# Substitutions in a nanobody designed against GreA

The target was the transcription elongation factor GreA from candidate phyla bacteria.

Target sequence: MSMLDKSNMQEEKFYLTKEGQRSLQEEYKKLLALRREKLQEEAPSAIHSEELEAEFVAFKENKELLEQRVEDLEYILKNAILIKKPSKGEKDKIGLGSVVRLTSLGKEGDYQIVGTVEANPDSGKISNESPIGRALLGKKPGDEVRVPPNQVYKIIKVNY

Starting nanobody, numbered sequentially along the chain: QVQLQESGGGLVQAGGSLRLSCAASGSISGFNVMGWYRQAPGKQRELVAHSTSAGRTKYADSVKGRFTISRDNAKNTVYLQMNSLKPEDTAVYYCNAKLLYLGFPALSYWGQGTQVTVSS

Computed backbone of the complex, before any changes:
């Protein structure tokens, strides 16, 4: 392996809520159990048709993806930093881990500001690195934020 | 339902550069691996580069040092910066996103492809 490959590696830190860390730990445990189970399986041995070849390819891809996810989870969990609740004087400001009630055009919604690993727009978990997440950080109830191209949100409430 | 939309392809002279983008839309997010494959006429599709959700990358030997993959997990978007392009890089480039589904097999999604043509 060349010195260039090693010099390009960086330790990355992953900010996680307590719930996010537990969820990843649970996933990791489940995947380790699945990996143990799949290590005892043999590839389909009777490959005589296109359907059987496709099954063999899918089997190999599945095992590879499983190993990659296990390695990723180990890396994330090794480099995780738990998000701390803010001090009493800072609880009205939007920060990592906060749940924010927003309104836009008469619709309200609750969104949680999280690190990118936990982000899931479909469940209302917004990455602190997304445009809306960056615009919200540091704001307080009553503030408005503008997110390009033309979205405006009013902040109703912040909870930790 | 997931849709992958590639952009950034085109015609470029040898030695030039292009930047490909691929955005995933739909109800599924949190893909374990996103990346790029390419297929030249008459050849099999081959991996060009991929990035895991933890930021680890892999490149085909033929593009290492010339191409750089990057990923924005919050936007489910992957980019491919292609520098020092050669005629042999001419192909349709496909975005791919993979999600490990615990019920096997893994879910894999493909874009429609974007043409990259490198003239000498």
């Amino acid at each position: 392996m060349s010195m260039l490959d090693k010099s390009n590696m960086q330790e990355e830190k992953f900010y996680l809520t307590k719930e996010g860390q537990r969820s990843l730990q649970e996933e990791y445990k489940k995947l380790l159990a699945l990996r143990r189970e799949k290590l005892q399986e043999e590839a389909p041995s009777a490959i005589h048709s296109e359907e059987l070849e496709a099954e063999f390819v899918a089997f190999k891809e599945n095992k590879e993806l499983l190993e990659q996810r296990v390695e990723d989870l180990e890396y994330i969990l090794k480099n995780a930093i738990l998000i701390k609740k803010p001090s009493k004087g800072e609880k009205d400001k939007i920060g990592l881990g906060s749940v924010v009630r927003l309104t836009s055009l008469g619709k309200e919604g609750d969104y949680q500001i999280v690190g990118t690993v936990e982000a899931n727009p479909d469940s209302g978990k917004i990455s602190n690195e997304s445009p809306i997440g960056r615009a919200l950080l540091g704001k307080k109830p009553g503030d408005e934020v503008r997110v390009p191209p033309n979205q405006v949100y009013k902040i109703i409430k912040v909870n930790y | 339902q997931v849709q992958l939309q590639e952009s950034g392809g085109g015609l470029v002279q040898a030695g030039g550069s292009l930047r490909l983008s691929c955005a995933a839309s739909g109800s599924i997010s949190g893909f374990n691996v996103m990346g790029w494959y390419r297929q030249a006429p008459g050849k099999q599709r081959e991996l060009v580069a991929h990035s895991t959700s933890a930021g680890r990358t892999k490149y085909a030997d033929s593009v290492k040092g010339r191409f750089t993959i990057s990923r924005d997990n919050a936007k489910n978007t992957v980019y491919l910066q292609m520098n020092s392009l050669k005629p042999e890089d001419t192909a349709v480039y496909y975005c791919n996103a993979k999600l490990l589904y615990l019920g096997f097999p893994a879910l894999s999604y493909w874009g429609q492809g974007t043409q990259v043509t490198v003239s000498s």

All structures and outcomes here came from computational prediction, and no binding was measured.

## Step 1: S27N

S27N underperformed the starting design in silico and was dropped. In CDR1, S27 had only grazed the target's loop residue D122. The asparagine variant could not be placed on the target with confidence, and so faint an original contact did not explain why.

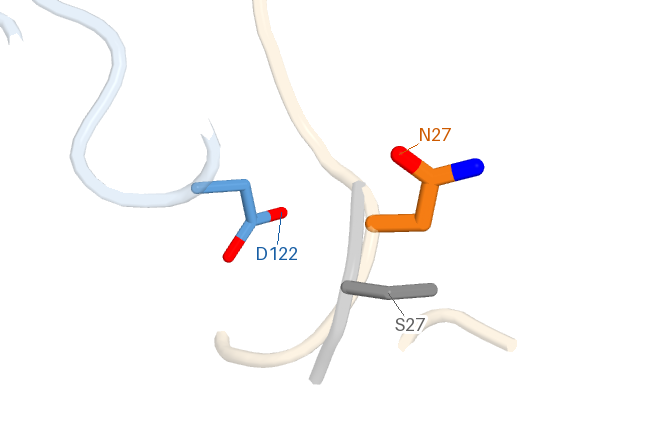
S27N near target D122, with the variant laid onto the earlier pose (old side chain gray, new one orange, target residues blue). Throughout, dashed lines are the polar contacts of just the one model drawn; some don't hold up in repeat predictions, and the text doesn't count them.

## Step 2: S53L

S53L was superior by the score and became the parent sequence. This CDR2 serine had hydrogen-bonded to target R69, whereas leucine lightly touched target D72 and V117. Nearby, the binder's A54 gained packing on target F14, while its R56 lost a salt bridge to D72. A larger nonpolar side chain may have seated the loop better, although the leucine's own contacts were thin evidence for that.

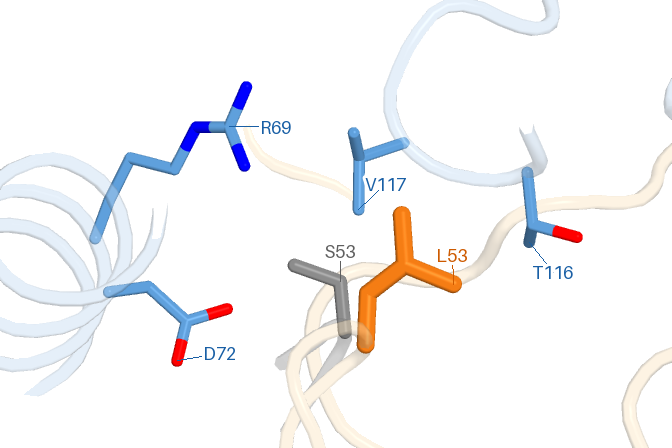
S53L with target R69, D72, T116 and V117.

## Step 3: N32D+T52R+R56K

N32D+T52R+R56K gave a far poorer predicted binder, so the parent sequence stayed. N32 in CDR1 had brushed target L65 and R69. In CDR2, T52 had hydrogen-bonded to and packed on target D72, and R56 had formed a salt bridge with E71 while lying against D72 and Y75. The variant had no reliable pose. A long arginine may not have fitted where threonine sat, but the loss could not be assigned to any one substitution.

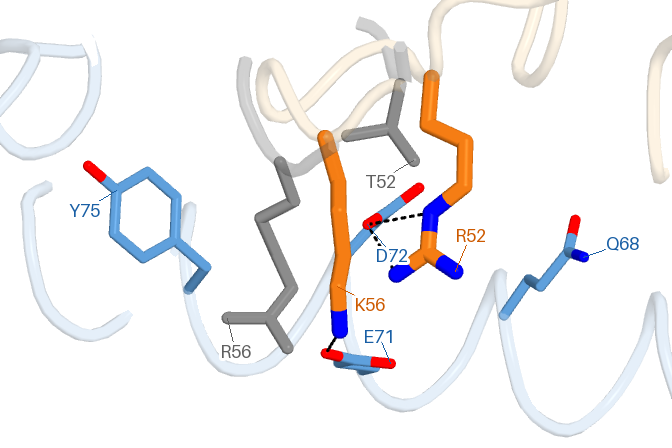
T52R and R56K with target Q68, E71, D72 and Y75.

## Step 4: V33A

V33A was inferior by the score and was not kept. The CDR1 valine had packed against L65 on a target helix, and with alanine the prediction settled on no dependable pose. Removing two methyl groups probably took away a useful hydrophobic contact.

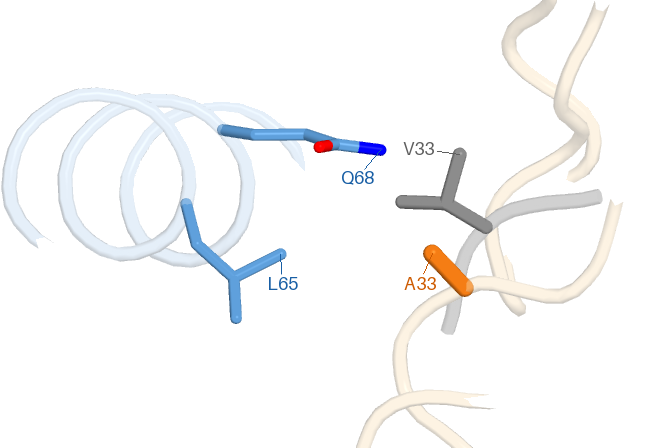
V33A with target L65 and Q68.

## Step 5: N32H

N32H outperformed the parent sequence by a wide margin in silico and replaced it. Where asparagine had only skimmed target L65 and R69, histidine both hydrogen-bonded to R69 and packed against it. An imidazole ring offers a flat face as well as a nitrogen that can accept a hydrogen bond, which plausibly suited the arginine.

CDR2 also gained contacts: the L53 backbone hydrogen-bonded to target D72, A54 packed on Y75, and R56 hydrogen-bonded to Q68. In CDR3, L102 lost its packing on target L31.

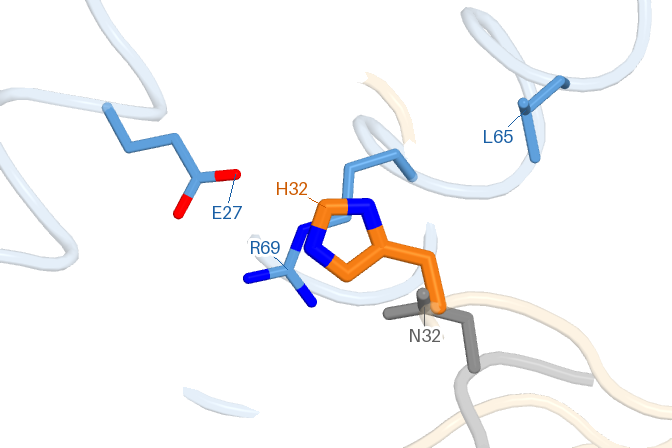
N32H with target E27, L65 and R69.

## Step 6: R56Y

With R56Y the nanobody was a poorer predicted binder, and arginine was retained. In the parent sequence, R56 had formed salt bridges with target E71 and D72, hydrogen-bonded to Q68, and packed on E71 and Y75. Tyrosine packed on E71, D72, L4 and K6, but could not supply the positive charge.

Binder S29 gained a hydrogen bond to the backbone of target A119, and A54 and T57 bonded to the target's N-terminal stretch. Meanwhile V33 came off target L65 and A54 came off F14. The new contacts apparently did not make up for the lost charge pairing and packing.

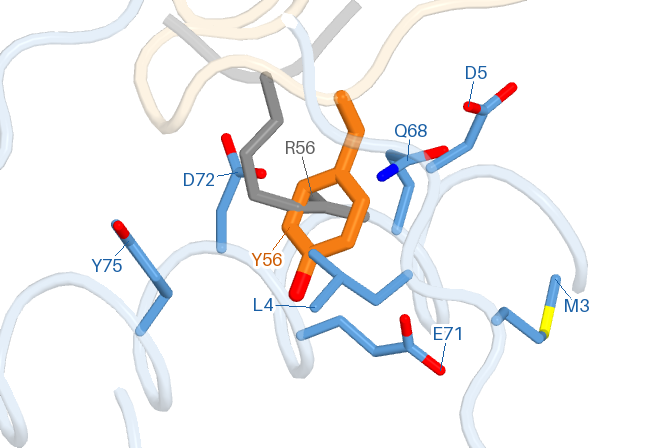
R56Y with target L4, D5, Q68, E71, D72 and Y75.

## Step 7: S27R+R56F+L102Y

S27R+R56F+L102Y underperformed in silico, and none of the three was carried forward. R27 made a backbone hydrogen bond to target D122, which serine had hardly touched. Y102 packed on target E27, K30 and L31, where leucine had held no stable contact. F56 packed on target K6 and Y75 but lacked arginine's salt bridges and its bond to Q68.

CDR2 again bonded to the target's N-terminal stretch, while binder V33, A54 and L100 lost packing on L65, F14 and L31, respectively. The resemblance to R56Y suggested position 56 as the cause, though this step did not isolate it.

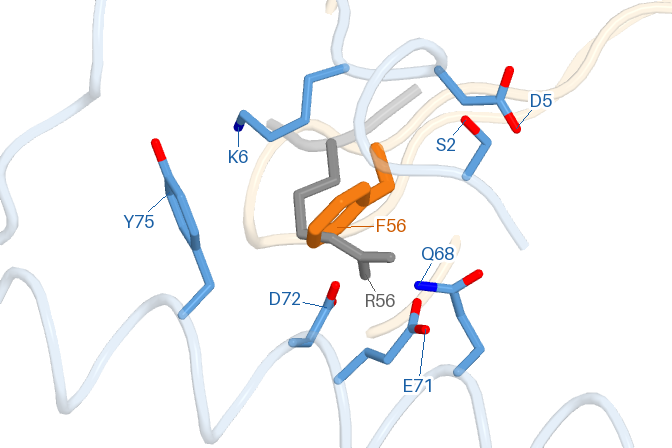
R56F with target D5, K6, Q68, E71, D72 and Y75.

## Step 8: L102K

L102K was about level with the parent sequence by the score and was not adopted. Neither leucine nor lysine made a lasting target contact from this CDR3 position, which probably explained why a charge was tolerated. The binder's A106 gained a backbone hydrogen bond to target N62 with no evident benefit.

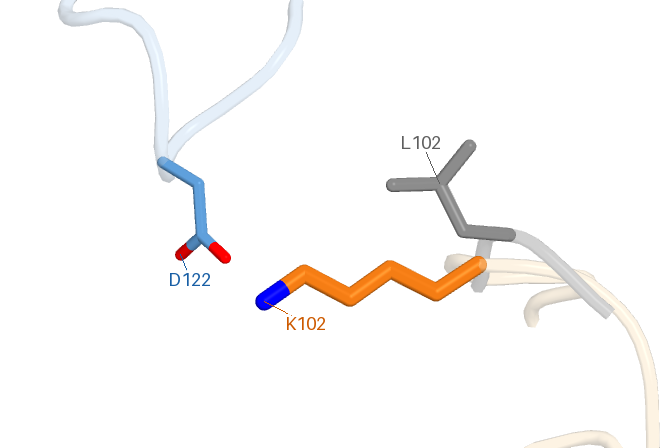
L102K with target D122, the old binder laid onto the new pose.

## Step 9: T52I

By the score, T52I was far inferior, and it was discarded. Threonine had both packed on target D72 and hydrogen-bonded to it, while the isoleucine variant yielded no trustworthy pose. Isoleucine keeps the branched shape but is larger and has no hydroxyl. The site therefore seemed to need a small polar partner for the aspartate, a reading that also fitted the T52R combination in step 3.

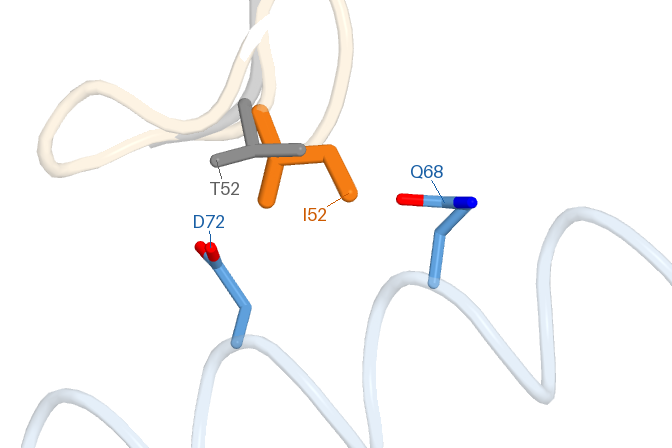
T52I with target Q68 and D72, the variant laid onto the earlier pose.

## Step 10: L100V

L100V made a poorer predicted binder, so leucine stayed. From CDR3, L100 had packed on target L31, L65, L66 and R69, but the shorter valine reached only L65 and R69. Binder L102 picked up target K30 and L31, while V33 lost L65 and R56 lost its bond to Q68 and its salt bridge to D72. Leucine's extra reach was probably needed to fill this largely hydrophobic patch.

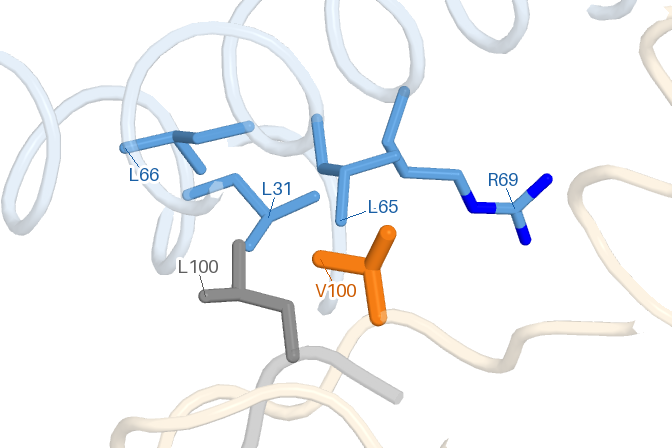
L100V with target L31, L65, L66 and R69.

## Step 11: A54G

A54G underperformed heavily in silico and was rejected. The CDR2 alanine had packed on target F14, Y75 and I76. Glycine kept the backbone hydrogen bond to D72 but none of that packing.

Binder R56 also lost its bond to Q68 and salt bridge to D72, and L100 lost L31, although L102 gained target K30 and A106 bonded to N62. A single methyl group seemed to anchor the loop in a hydrophobic niche, and glycine's flexibility may have added to the cost.

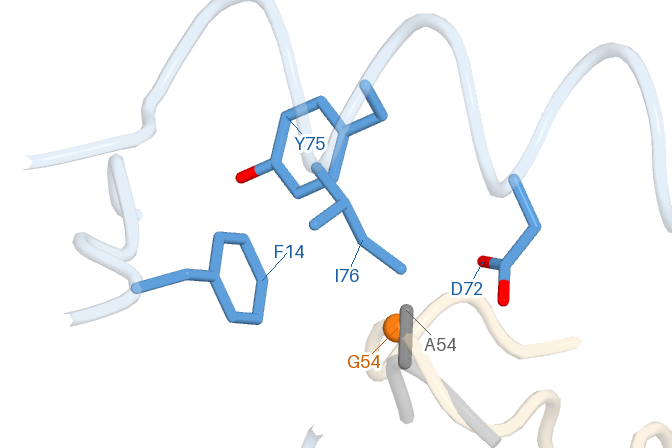
A54G with target F14, D72, Y75 and I76.

## Step 12: A106I

A106I performed about the same in silico, leaving the parent sequence unchanged. Isoleucine packed on target N62 and L65, which the CDR3 alanine had merely brushed, and binder L102 gained packing on K30 and L31. Additional contacts in this region did not translate into a better prediction.

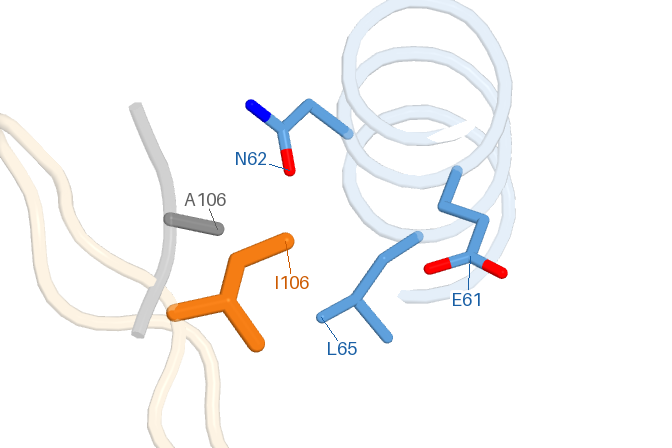
A106I with target E61, N62 and L65.

## Step 13: F104D

As a predicted binder, F104D was comparable to the parent sequence, and it was set aside. The CDR3 phenylalanine had packed on target K38 and N62. Aspartate held no consistent contact, even with the oppositely charged K38, while binder L102 again gained K30 and L31. Either the ring contributed little or the neighboring contacts compensated for it.

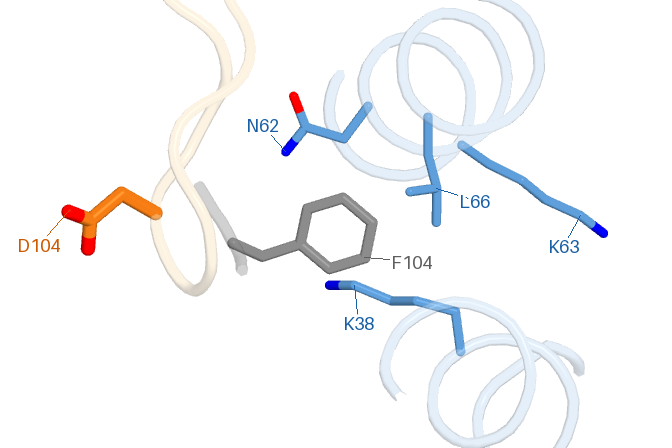
F104D with target K38, N62, K63 and L66.

## Step 14: F104G+P105G+A106S

F104G+P105G+A106S was superior by the score and became the parent sequence. G104 only grazed target L34, K38 and N62, giving up the ring's packing. G105 lost proline's faint touch on N62, and S106 brushed N62 and L65 much as alanine had. Binder L102 gained packing on target E27.

These contacts did not readily explain the improvement. A less bulky, more flexible CDR3 may have settled more easily against the target, but no single substitution could be credited.

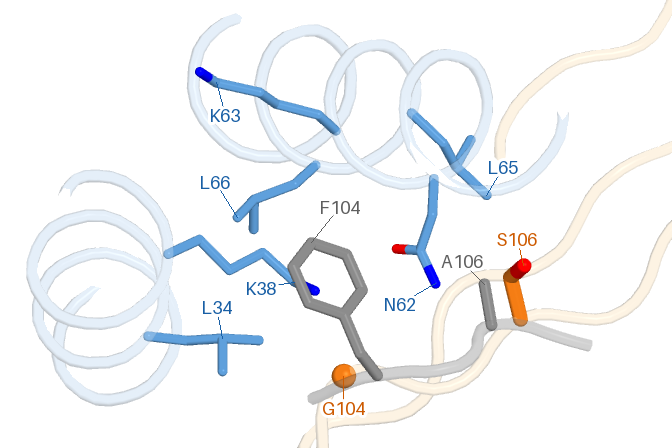
F104G and A106S with target L34, K38, N62, L65 and L66.

## Step 15: Y101D

Y101D left the score essentially unchanged and was not taken forward. Neither side chain at this CDR3 position engaged the target steadily, which likely explained why replacing an aromatic ring with an acid mattered so little.

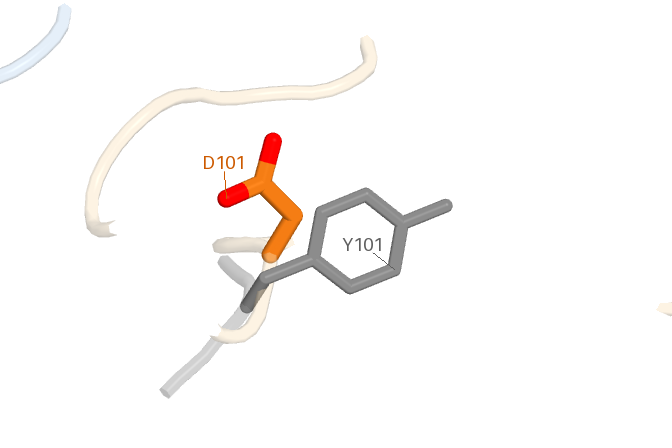
Y101D, with no target residue close enough to be drawn.

## Step 16: V33Y+Y59H+L102A

V33Y+Y59H+L102A was inferior by the score, so the parent sequence was kept. Valine had packed on target L65, whereas Y33 packed on L65 and Q68 and hydrogen-bonded to the backbone of L65 and R69. Position 59 in CDR2 had no stable contact before or after. A102 packed on target K30 in place of leucine's E27 and L31.

Binder Y37 and H50 gained hydrogen bonds to target E61 and Q68, but R56 lost its packing on E71 and Y75 and its salt bridge to D72. The bulky tyrosine may have shifted CDR2 out of position, though the three substitutions were not tested separately.

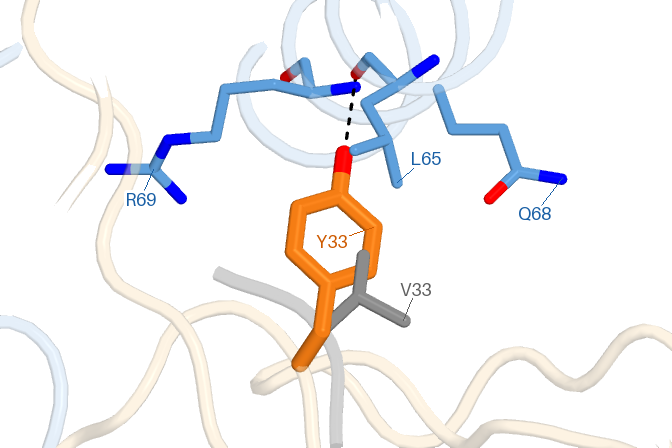
V33Y with target L65, Q68 and R69.

## Step 17: L53I

In silico, L53I roughly matched the parent sequence, and leucine was retained. L53 had made a backbone hydrogen bond to target D72, whereas I53 packed on T116 and V117. Together with step 2, this suggested that the position suited a medium-sized hydrophobic side chain without being particular about its branching.

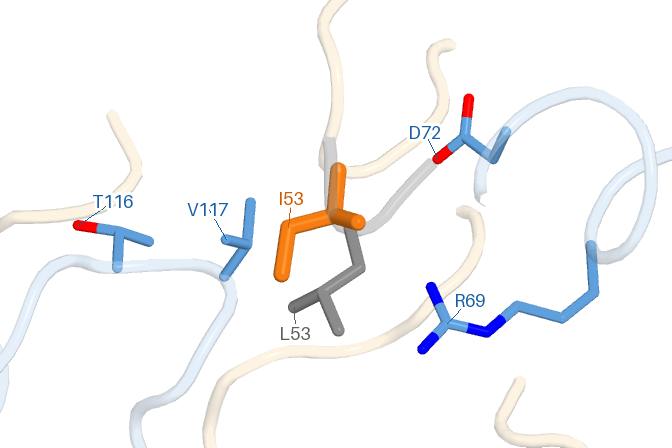
L53I with target R69, D72, T116 and V117.

## Step 18: H32S

H32S produced a much poorer predicted binder and was dropped. Histidine's hydrogen bond and packing on target R69 gave way to slight contact with L65 and R69, much like that of the original asparagine. Polarity alone was apparently not enough, and the ring's size and shape seemed to matter.

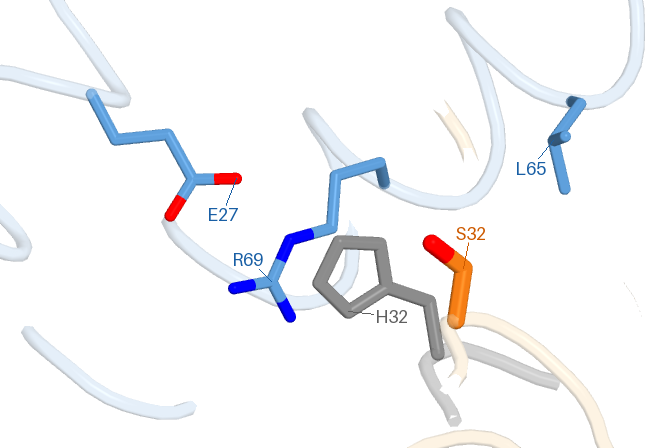
H32S with target E27, L65 and R69.

## The final design and what the target favors

The best design came from step 14 and carried N32H+S53L+F104G+P105G+A106S. It was a far better predicted binder than the starting nanobody, with a moderately confident modelled interface.

Final sequence: QVQLQESGGGLVQAGGSLRLSCAASGSISGFHVMGWYRQAPGKQRELVAHSTLAGRTKYADSVKGRFTISRDNAKNTVYLQMNSLKPEDTAVYYCNAKLLYLGGGSLSYWGQGTQVTVSS

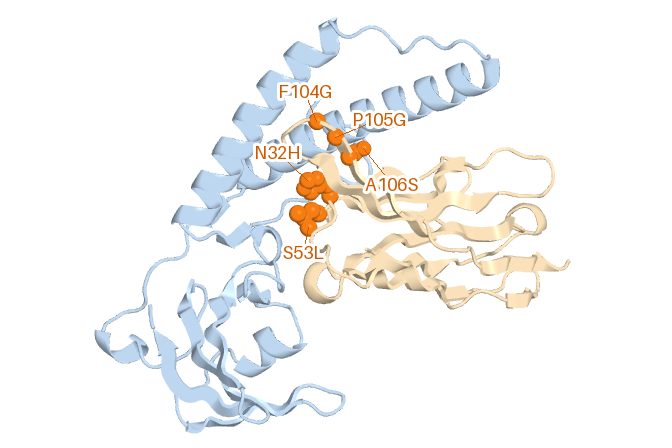
The whole final complex, with the target pale blue, the binder pale orange and the side chains that differ from the start as orange spheres.

The predictions favored a binder centered on the target's helical surface from L65 to I76. On the polar side, they favored histidine at binder position 32 against R69, a small hydroxyl-bearing threonine at 52 against D72, and arginine at 56 to pair with E71 and D72.

For packing, they favored valine at 33 on target L65, leucine or isoleucine at 53, alanine at 54 against F14, Y75 and I76, and leucine at 100 to span L31, L65, L66 and R69. CDR3 was more permissive beyond position 100. It tolerated a charge at 101, 102 or 104, and did better with glycine, glycine and serine together at 104 to 106.

The changes to avoid, according to the predictions, were shrinking the side chains at 32, 33, 54 or 100, placing a larger residue without a hydroxyl at 52, and exchanging the charge at 56 for an aromatic ring. New contacts elsewhere did not rescue variants that weakened these central ones.